# Recognition of a NIPSNAP domain-containing protein by a minibinder

The target was a NIPSNAP domain-containing protein from a Flavobacteriales bacterium.

Target sequence: MKIPDHLFRPLLLLAVVCLPWAAQAQDDKGPDVNYLTQTTTRINVPDGMTEDDMWGMMEEYYQKVLSKSKLLVHYTVYRHAWGSQGATLVMNLEFKTWDDIMKFNRGERGELEKAAWPDETAREAFLDKMDAFWDPHHKDEIYVVSNKMRK

Starting minibinder: MKKFKSKKEIEEYAEELRELFFDILELAEEVLKNKDSPEFDKEYEEVLELHDKAYDEAIELFEETGVKPRKFLGY

Backbone model:
Amino acid sequence: MKIPDHLFRPLLLLAVVCLPWAAQAQDDKGPDVNYLTQTTTRINVPDGMTEDDMWGMMEEYYQKVLSKSKLLVHYTVYRHAWGSQGATLVMNLEFKTWDDIMKFNRGERGELEKAAWPDETAREAFLDKMDAFWDPHHKDEIYVVSNKMRK
Amino acid sequence: MKKFKSKKEIEEYAEELRELFFDILELAEEVLKNKDSPEFDKEYEEVLELHDKAYDEAIELFEETGVKPRKFLGY
């Protein structure tokens, strides 16, 4: 499909406006749940680097950014050990509400990154280098987390 | 395919795509609030199609330019 770039966003915004019937239900307090964003990707180690370099960069990012979030309640990383999926990495970020996903990703994360690397060139270089380990073809899901079935 | 005149234009477009992902997730939340609606399955698939189109656009941008939206979910 070929949509001109200057029309792509307005067409999607029109779709949002055309869903007023879907938004008629009232919010209530709902069940006691959290929300988990899950990204699954393959690891592609860049030439001249190692997987240990990836872990070191991910640990630095965690210590400087993720661990300082007031919205993120859990962060868990899985590295594939056995099974048919192969060399995959799973990054799980848990939040109390859907709105906290939005606030984190559209505000808090960026501010924490700027605090960690105040120089824009250094910040972009770190983020680019860390991102280079991961396949841009990844899976993203949002799950509901039961607070009654956790430890 | 969009023709870009500078790296700055590419980066601005990537940011527009990132913001669009989150606009679509707001729409997804509204659909999920109405999961008992007879229209739920249709609306879910319509929002998912928008999300997939935005995702495909981000992949195309990366393949053509090497630039992708920053951290639009947990990544």

Every structure and binding effect described here was predicted by computation, not measured.

## The two helices and the tail

The first variant was Y13V+F22N+E29D+Y55H. On the binder's first helix, Y13 hydrogen-bonded to target D5, F22 lay against target M102, N105 and R106, and E29 touched target W98. Y55, on the second helix, hydrogen-bonded to the target backbone at P136 and H138. The combination was predicted to bind worse, leaving the starting design as the incumbent. Both tyrosines' hydrogen bonds disappeared, N22 reached only R106, and D29 sat near the like-charged target D99; any of these could have contributed.

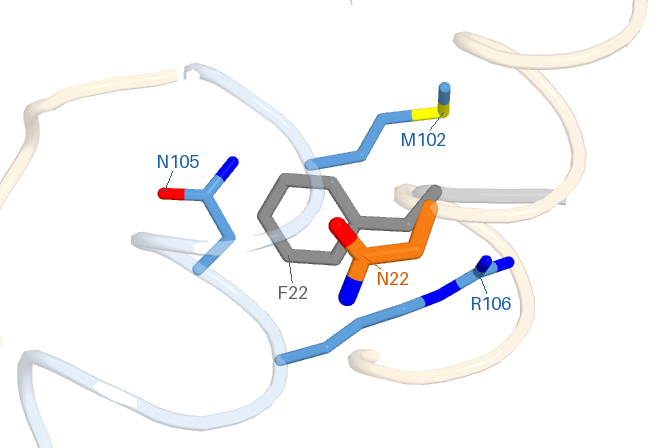
F22N beside target M102, N105 and R106, with the old side chain gray, the new one orange and target residues blue. These views use one predicted model apiece and draw its polar contacts as dashes; some don't hold up in repeat predictions, and the text doesn't count them.

E29V+E43S+Y55F+L73I revisited positions 29 and 55. It also changed E43, which touched target L19, and L73 in the C-terminal tail, which met target D140 and made a backbone hydrogen bond to R109. These substitutions were expected to reduce affinity and were dropped. The binder shifted, S43 lost contact, and F55 and I73 kept some packing without the hydrogen bonds, so no single cause stood out.

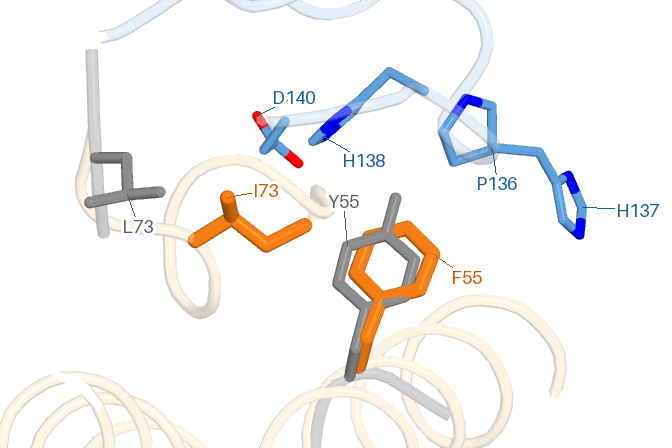
L73I and Y55F near target P136, H137, H138 and D140, with the old binder laid onto the new pose.

E29K+K71G reversed the charge beside target W98 and removed a tail side chain that rested on target Y61 and R109. The pair was expected to enhance affinity and became the incumbent. K29 still touched W98 and added a salt bridge to target D99, while the G71 backbone hydrogen-bonded to R109. Charge complementarity and a more flexible tail were both plausible reasons, though neither was tested alone.

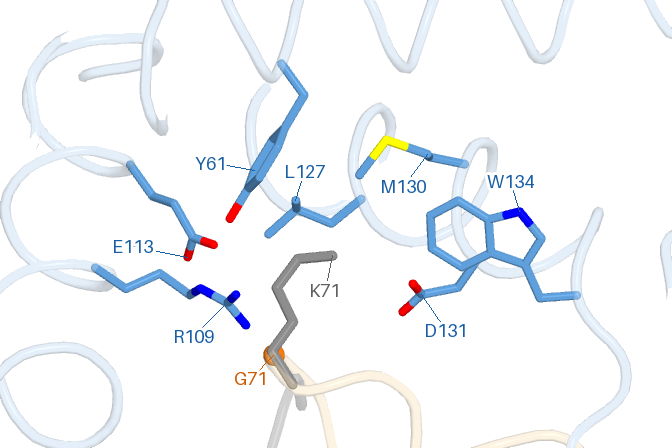
K71G among target residues including Y61, R109 and W134.

## The aromatic positions and their surroundings

F22H+Y55A replaced the ring against target M102, N105 and R106 and the tyrosine bonded to the target's P136–H138 loop. Binding was predicted to worsen, and the incumbent stayed. In a shifted pose, H22 hydrogen-bonded to R106 but left N105, and A55 made no lasting contact. The new polar bond apparently could not offset the lost contacts.

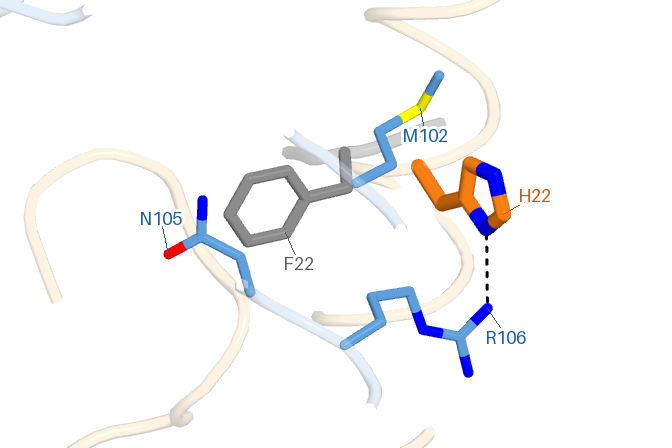
F22H with target M102, N105 and R106.

Y55N+G74T altered the same tyrosine and a tail glycine that had no stable contact in the incumbent. This variant was expected to be a weaker binder and was set aside. N55 lost the loop, and T74 only grazed target N105 and H138. Like alanine, asparagine may have been too short to bridge the gap at position 55.

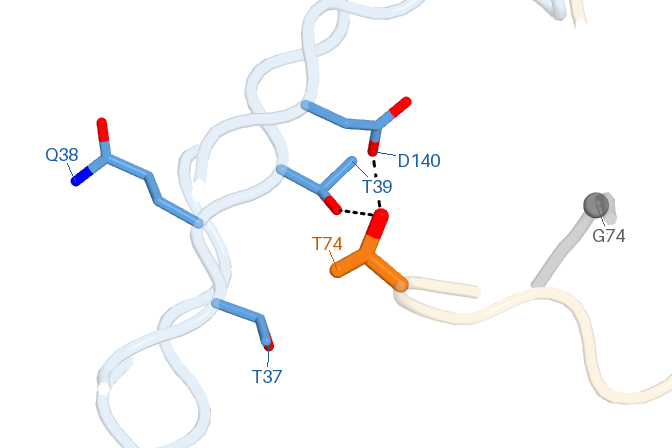
G74T near target T37, T39 and D140, with the old binder laid onto the new pose.

In F22H+L25R+K33R+G71A, the F22 substitution was joined by one at L25, which nestled against target M102 and I142 and made a backbone hydrogen bond to W98. K33 only brushed target A25, and G71 bonded to R109. The variant was predicted to bind far worse and was discarded. No reliable pose emerged, so its contacts could not be read, although forcing a charged arginine into a hydrophobic patch was a reasonable suspect.

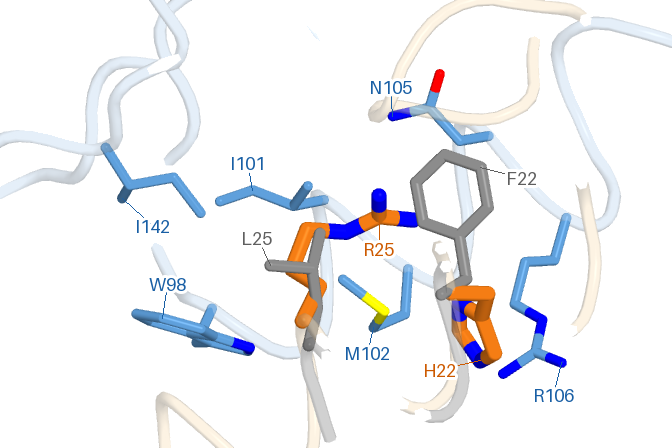
L25R and F22H near target W98, M102, R106 and I142, with the variant laid onto the earlier design's pose.

## The face toward the target's N-terminal helix

L17F+L20V+L27F+N34Y changed two leucines without persistent target contacts, along with L27, which touched target L19, and N34, which skimmed target A25. Together they were expected to reduce affinity, and none was kept. V20 reached target F8, F27 moved onto L12 and V16, and Y34 met A25. However, binder L25 lost target I142 and G71 lost its bond to R109, suggesting that gains on this face came at a cost elsewhere.

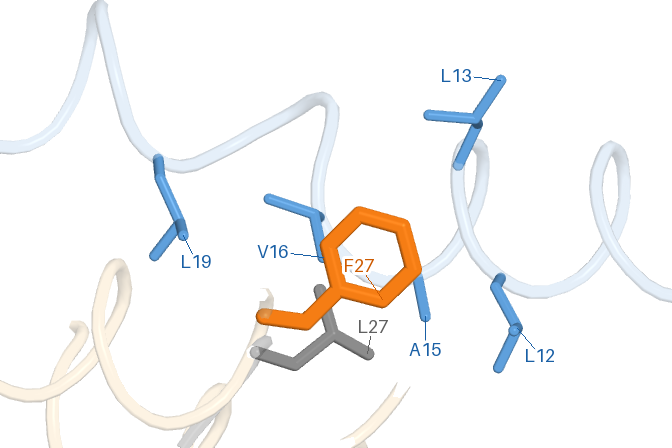
L27F beside target L12, V16 and L19.

In K7Q+E19D+I24M+F62Y, K7 and I24 had no regular partners, E19 formed a salt bridge with target R106, and F62 lay on target P136. Predicted binding was about the same, so the incumbent stood. D19 preserved the bridge and Y62 the proline contact, as might be expected of conservative substitutions. M24 reached target L11 with no evident net benefit.

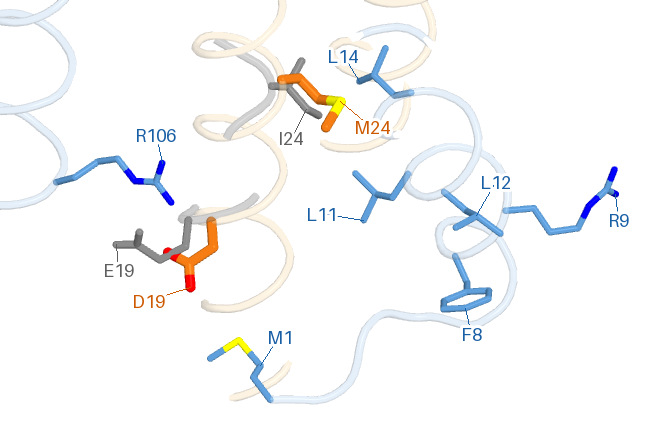
E19D and I24M with target residues including F8, L11, L12 and R106.

## The patch around target W98

Y13K+K29M+F62Y+L73M replaced the lysine paired with target D99 and the phenylalanine on P136. In the incumbent, Y13 had no stable contact and L73 only grazed target T39. A weaker binder was expected, and the variant was dropped. The pose moved, and M73 gained target D140 and I142. M29 retained W98 but could not form the salt bridge, a plausible source of the decline.

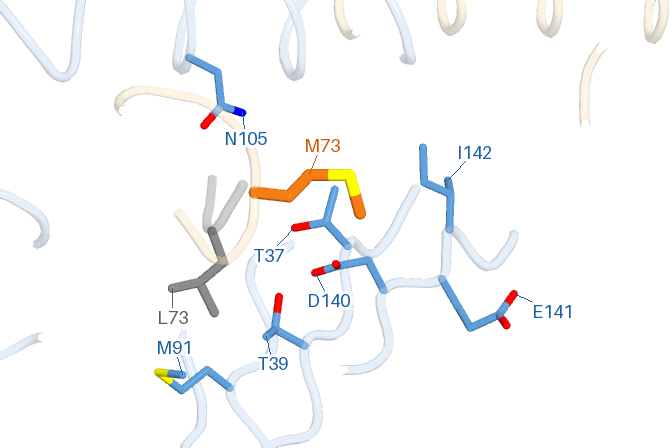
L73M among target residues including T39, D140 and I142.

Y13F+D23E+L25T+E30K involved the uncontacted Y13, D23 with its salt bridge to target R106, L25 on target M102 and I142, and E30 at the edge of target P20. It was predicted to bind worse than the incumbent, which remained. As the binder shifted, F13 gained target D5, F8 and R9, and K30 met A23. E23 lost the bridge, however, and T25 touched W98 and M102 but not I142. Those losses may have outweighed the peripheral gains.

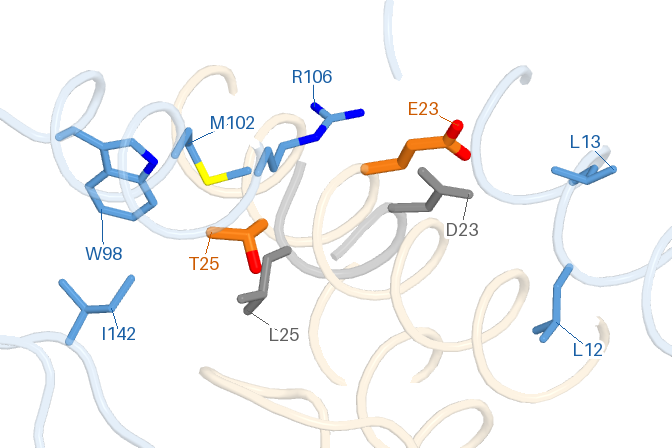
L25T and D23E near target W98, M102, R106 and I142.

Y13A+K29L shortened the same tyrosine and neutralized the lysine touching target W98 and D99. The pair was expected to reduce affinity sharply and was not retained. A13 made no lasting contact, L29 kept W98 without the salt bridge, and in the altered pose binder A28 left W98. This again suggested a role for the charge at position 29, though the contacts did not explain the size of the drop.

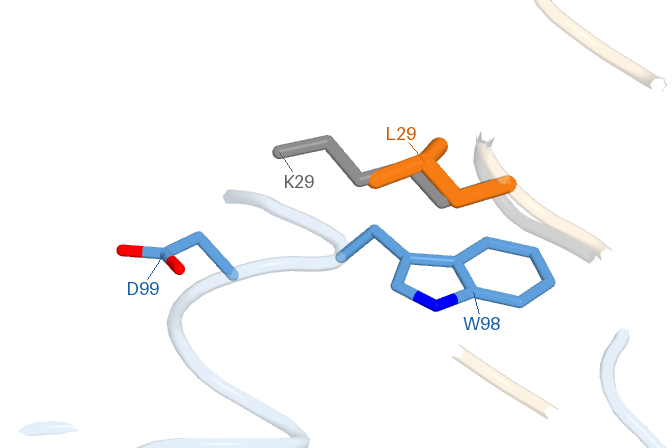
K29L beside target W98 and D99.

## The target's P136–D140 segment and the interface rim

H51Y+Y55F+A58M+F72Y changed two second-helix residues without steady partners, H51 and A58, together with Y55, bonded to the target's P136–H138 loop, and F72, which touched target D140. The result was expected to be a stronger binder and took over as the incumbent. Y51 hydrogen-bonded to D140, F55 lay against H137 and H138, M58 brushed P136 and H138, and Y72 met H138. Fuller coverage of this segment probably helped. Y55F had earlier appeared in a variant predicted to be weaker, so the credit belonged to the group.

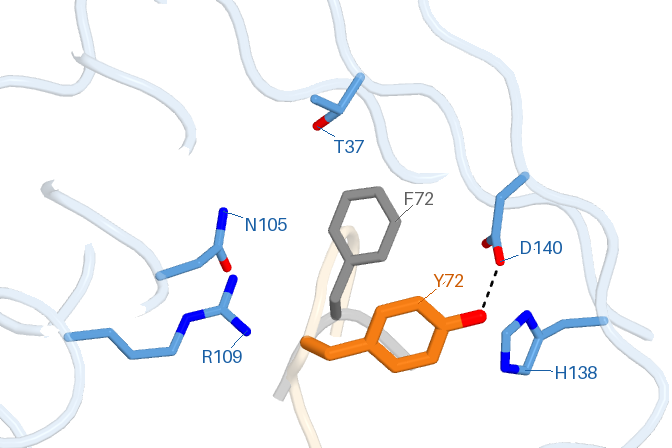
F72Y among target residues including R109, H138 and D140.

F22L+E43K exchanged the ring on target M102, N105 and R106 and a glutamate by then without stable contact. Little change in affinity was expected, and neither substitution was adopted. L22 held the same partners, while K43 touched target W21. Since variants with asparagine or histidine at 22 had fared worse, hydrophobic bulk seemed more important there than aromaticity.

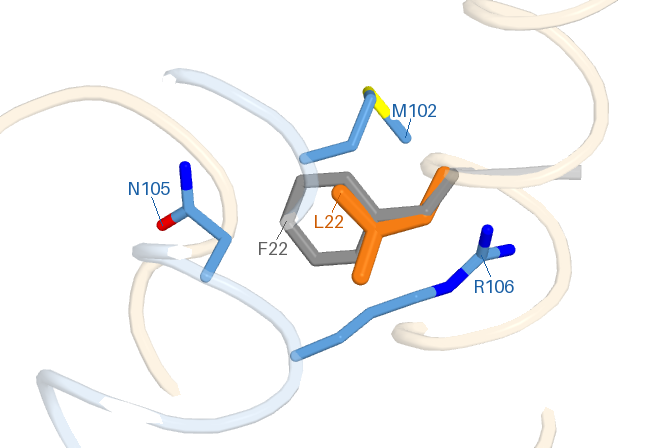
F22L against target M102, N105 and R106.

K29M+Y51N+F62Y+L73E altered the residues bonded to target D99 and D140, the ring on P136, and L73, now resting on target T37 and D140. This variant was predicted to bind much worse and was discarded. The pose shifted, M29 lost the salt bridge, N51 lost the hydrogen bond, and E73 merely grazed target R109, while Y62 stayed on P136. Several losses probably compounded, and a glutamate may have been unwelcome near the acidic D140.

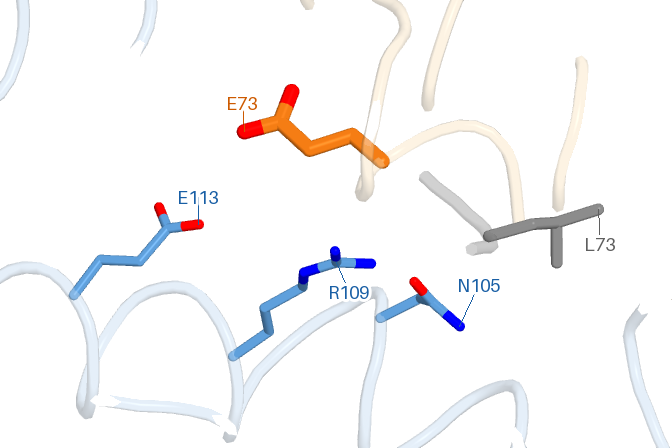
L73E near target N105, R109 and E113, with the old binder laid onto the new pose.

E19Q+E43K removed the charge paired with target R106 and again replaced the unpartnered E43. Affinity was expected to stay roughly level, leaving the incumbent in place. Q19 hydrogen-bonded to R106, and K43 again met target W21. A neutral polar partner for the arginine appeared sufficient at position 19.

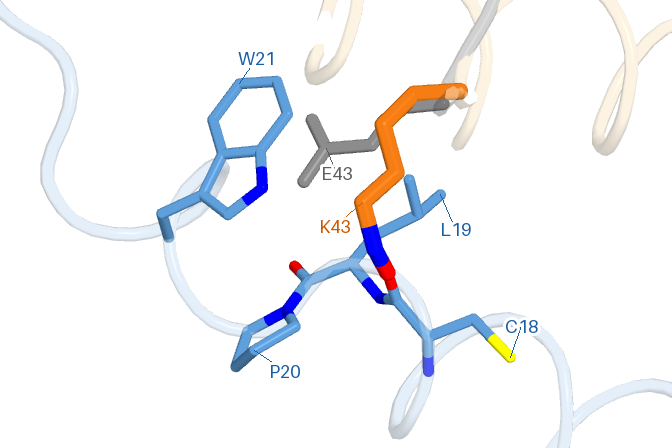
E43K near target C18, L19, P20 and W21.

K53E+F62Y changed a lysine touching target I3 and the ring on target P136. It was predicted to bind about as well as the incumbent and was not carried forward. The pose shifted and E53 lost contact, while Y62 remained on P136. The I3 contact thus seemed dispensable and the added hydroxyl tolerable.

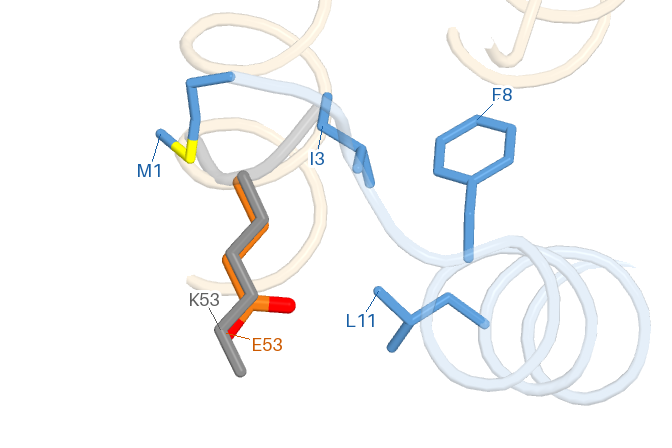
K53E near target M1, I3, F8 and L11.

## The assembled interface

The best design overall was E29K+H51Y+Y55F+A58M+K71G+F72Y, which had a confidently modelled interface and was predicted to bind better than the starting design.

Final sequence: MKKFKSKKEIEEYAEELRELFFDILELAKEVLKNKDSPEFDKEYEEVLELYDKAFDEMIELFEETGVKPRGYLGY

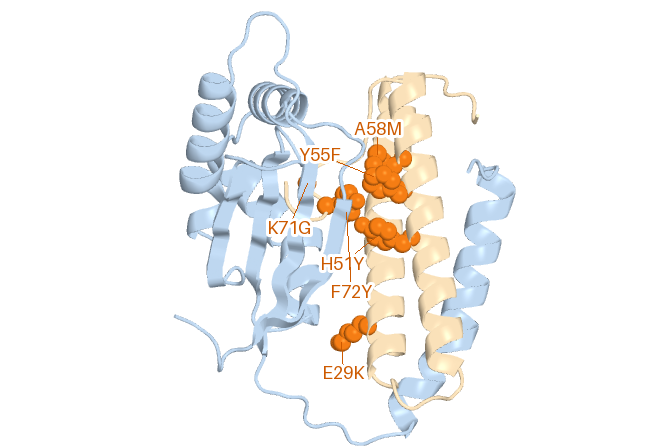
The final complex, with the target pale blue, the binder pale orange and side chains that differ from the start as orange spheres.

On the first helix, the predictions favored hydrophobic residues against the target's W98, M102 and I142 patch: phenylalanine or leucine at 22 and leucine at 25. They also favored lysine at 29 opposite target D99, as every variant that replaced it fared worse. Target R106 was met by D23 and an acid or amide at 19, while binder L20, I24 and L27 covered the target's hydrophobic N-terminal helix.

Along the target's P136–D140 segment, the predictions favored Y51 as a hydrogen-bond donor, aromatic rings at 55, 62 and 72, and leucine at 73. The tail of the best design also placed G71 beside target R109, with K68 and R70 facing the acidic D131, E124 and D128.

The changes to avoid, on these predictions, were polar residues at 22 or 25, short side chains at 55 and loss of the positive charge at 29. Because substitutions always came in groups, each of these preferences remained an inference.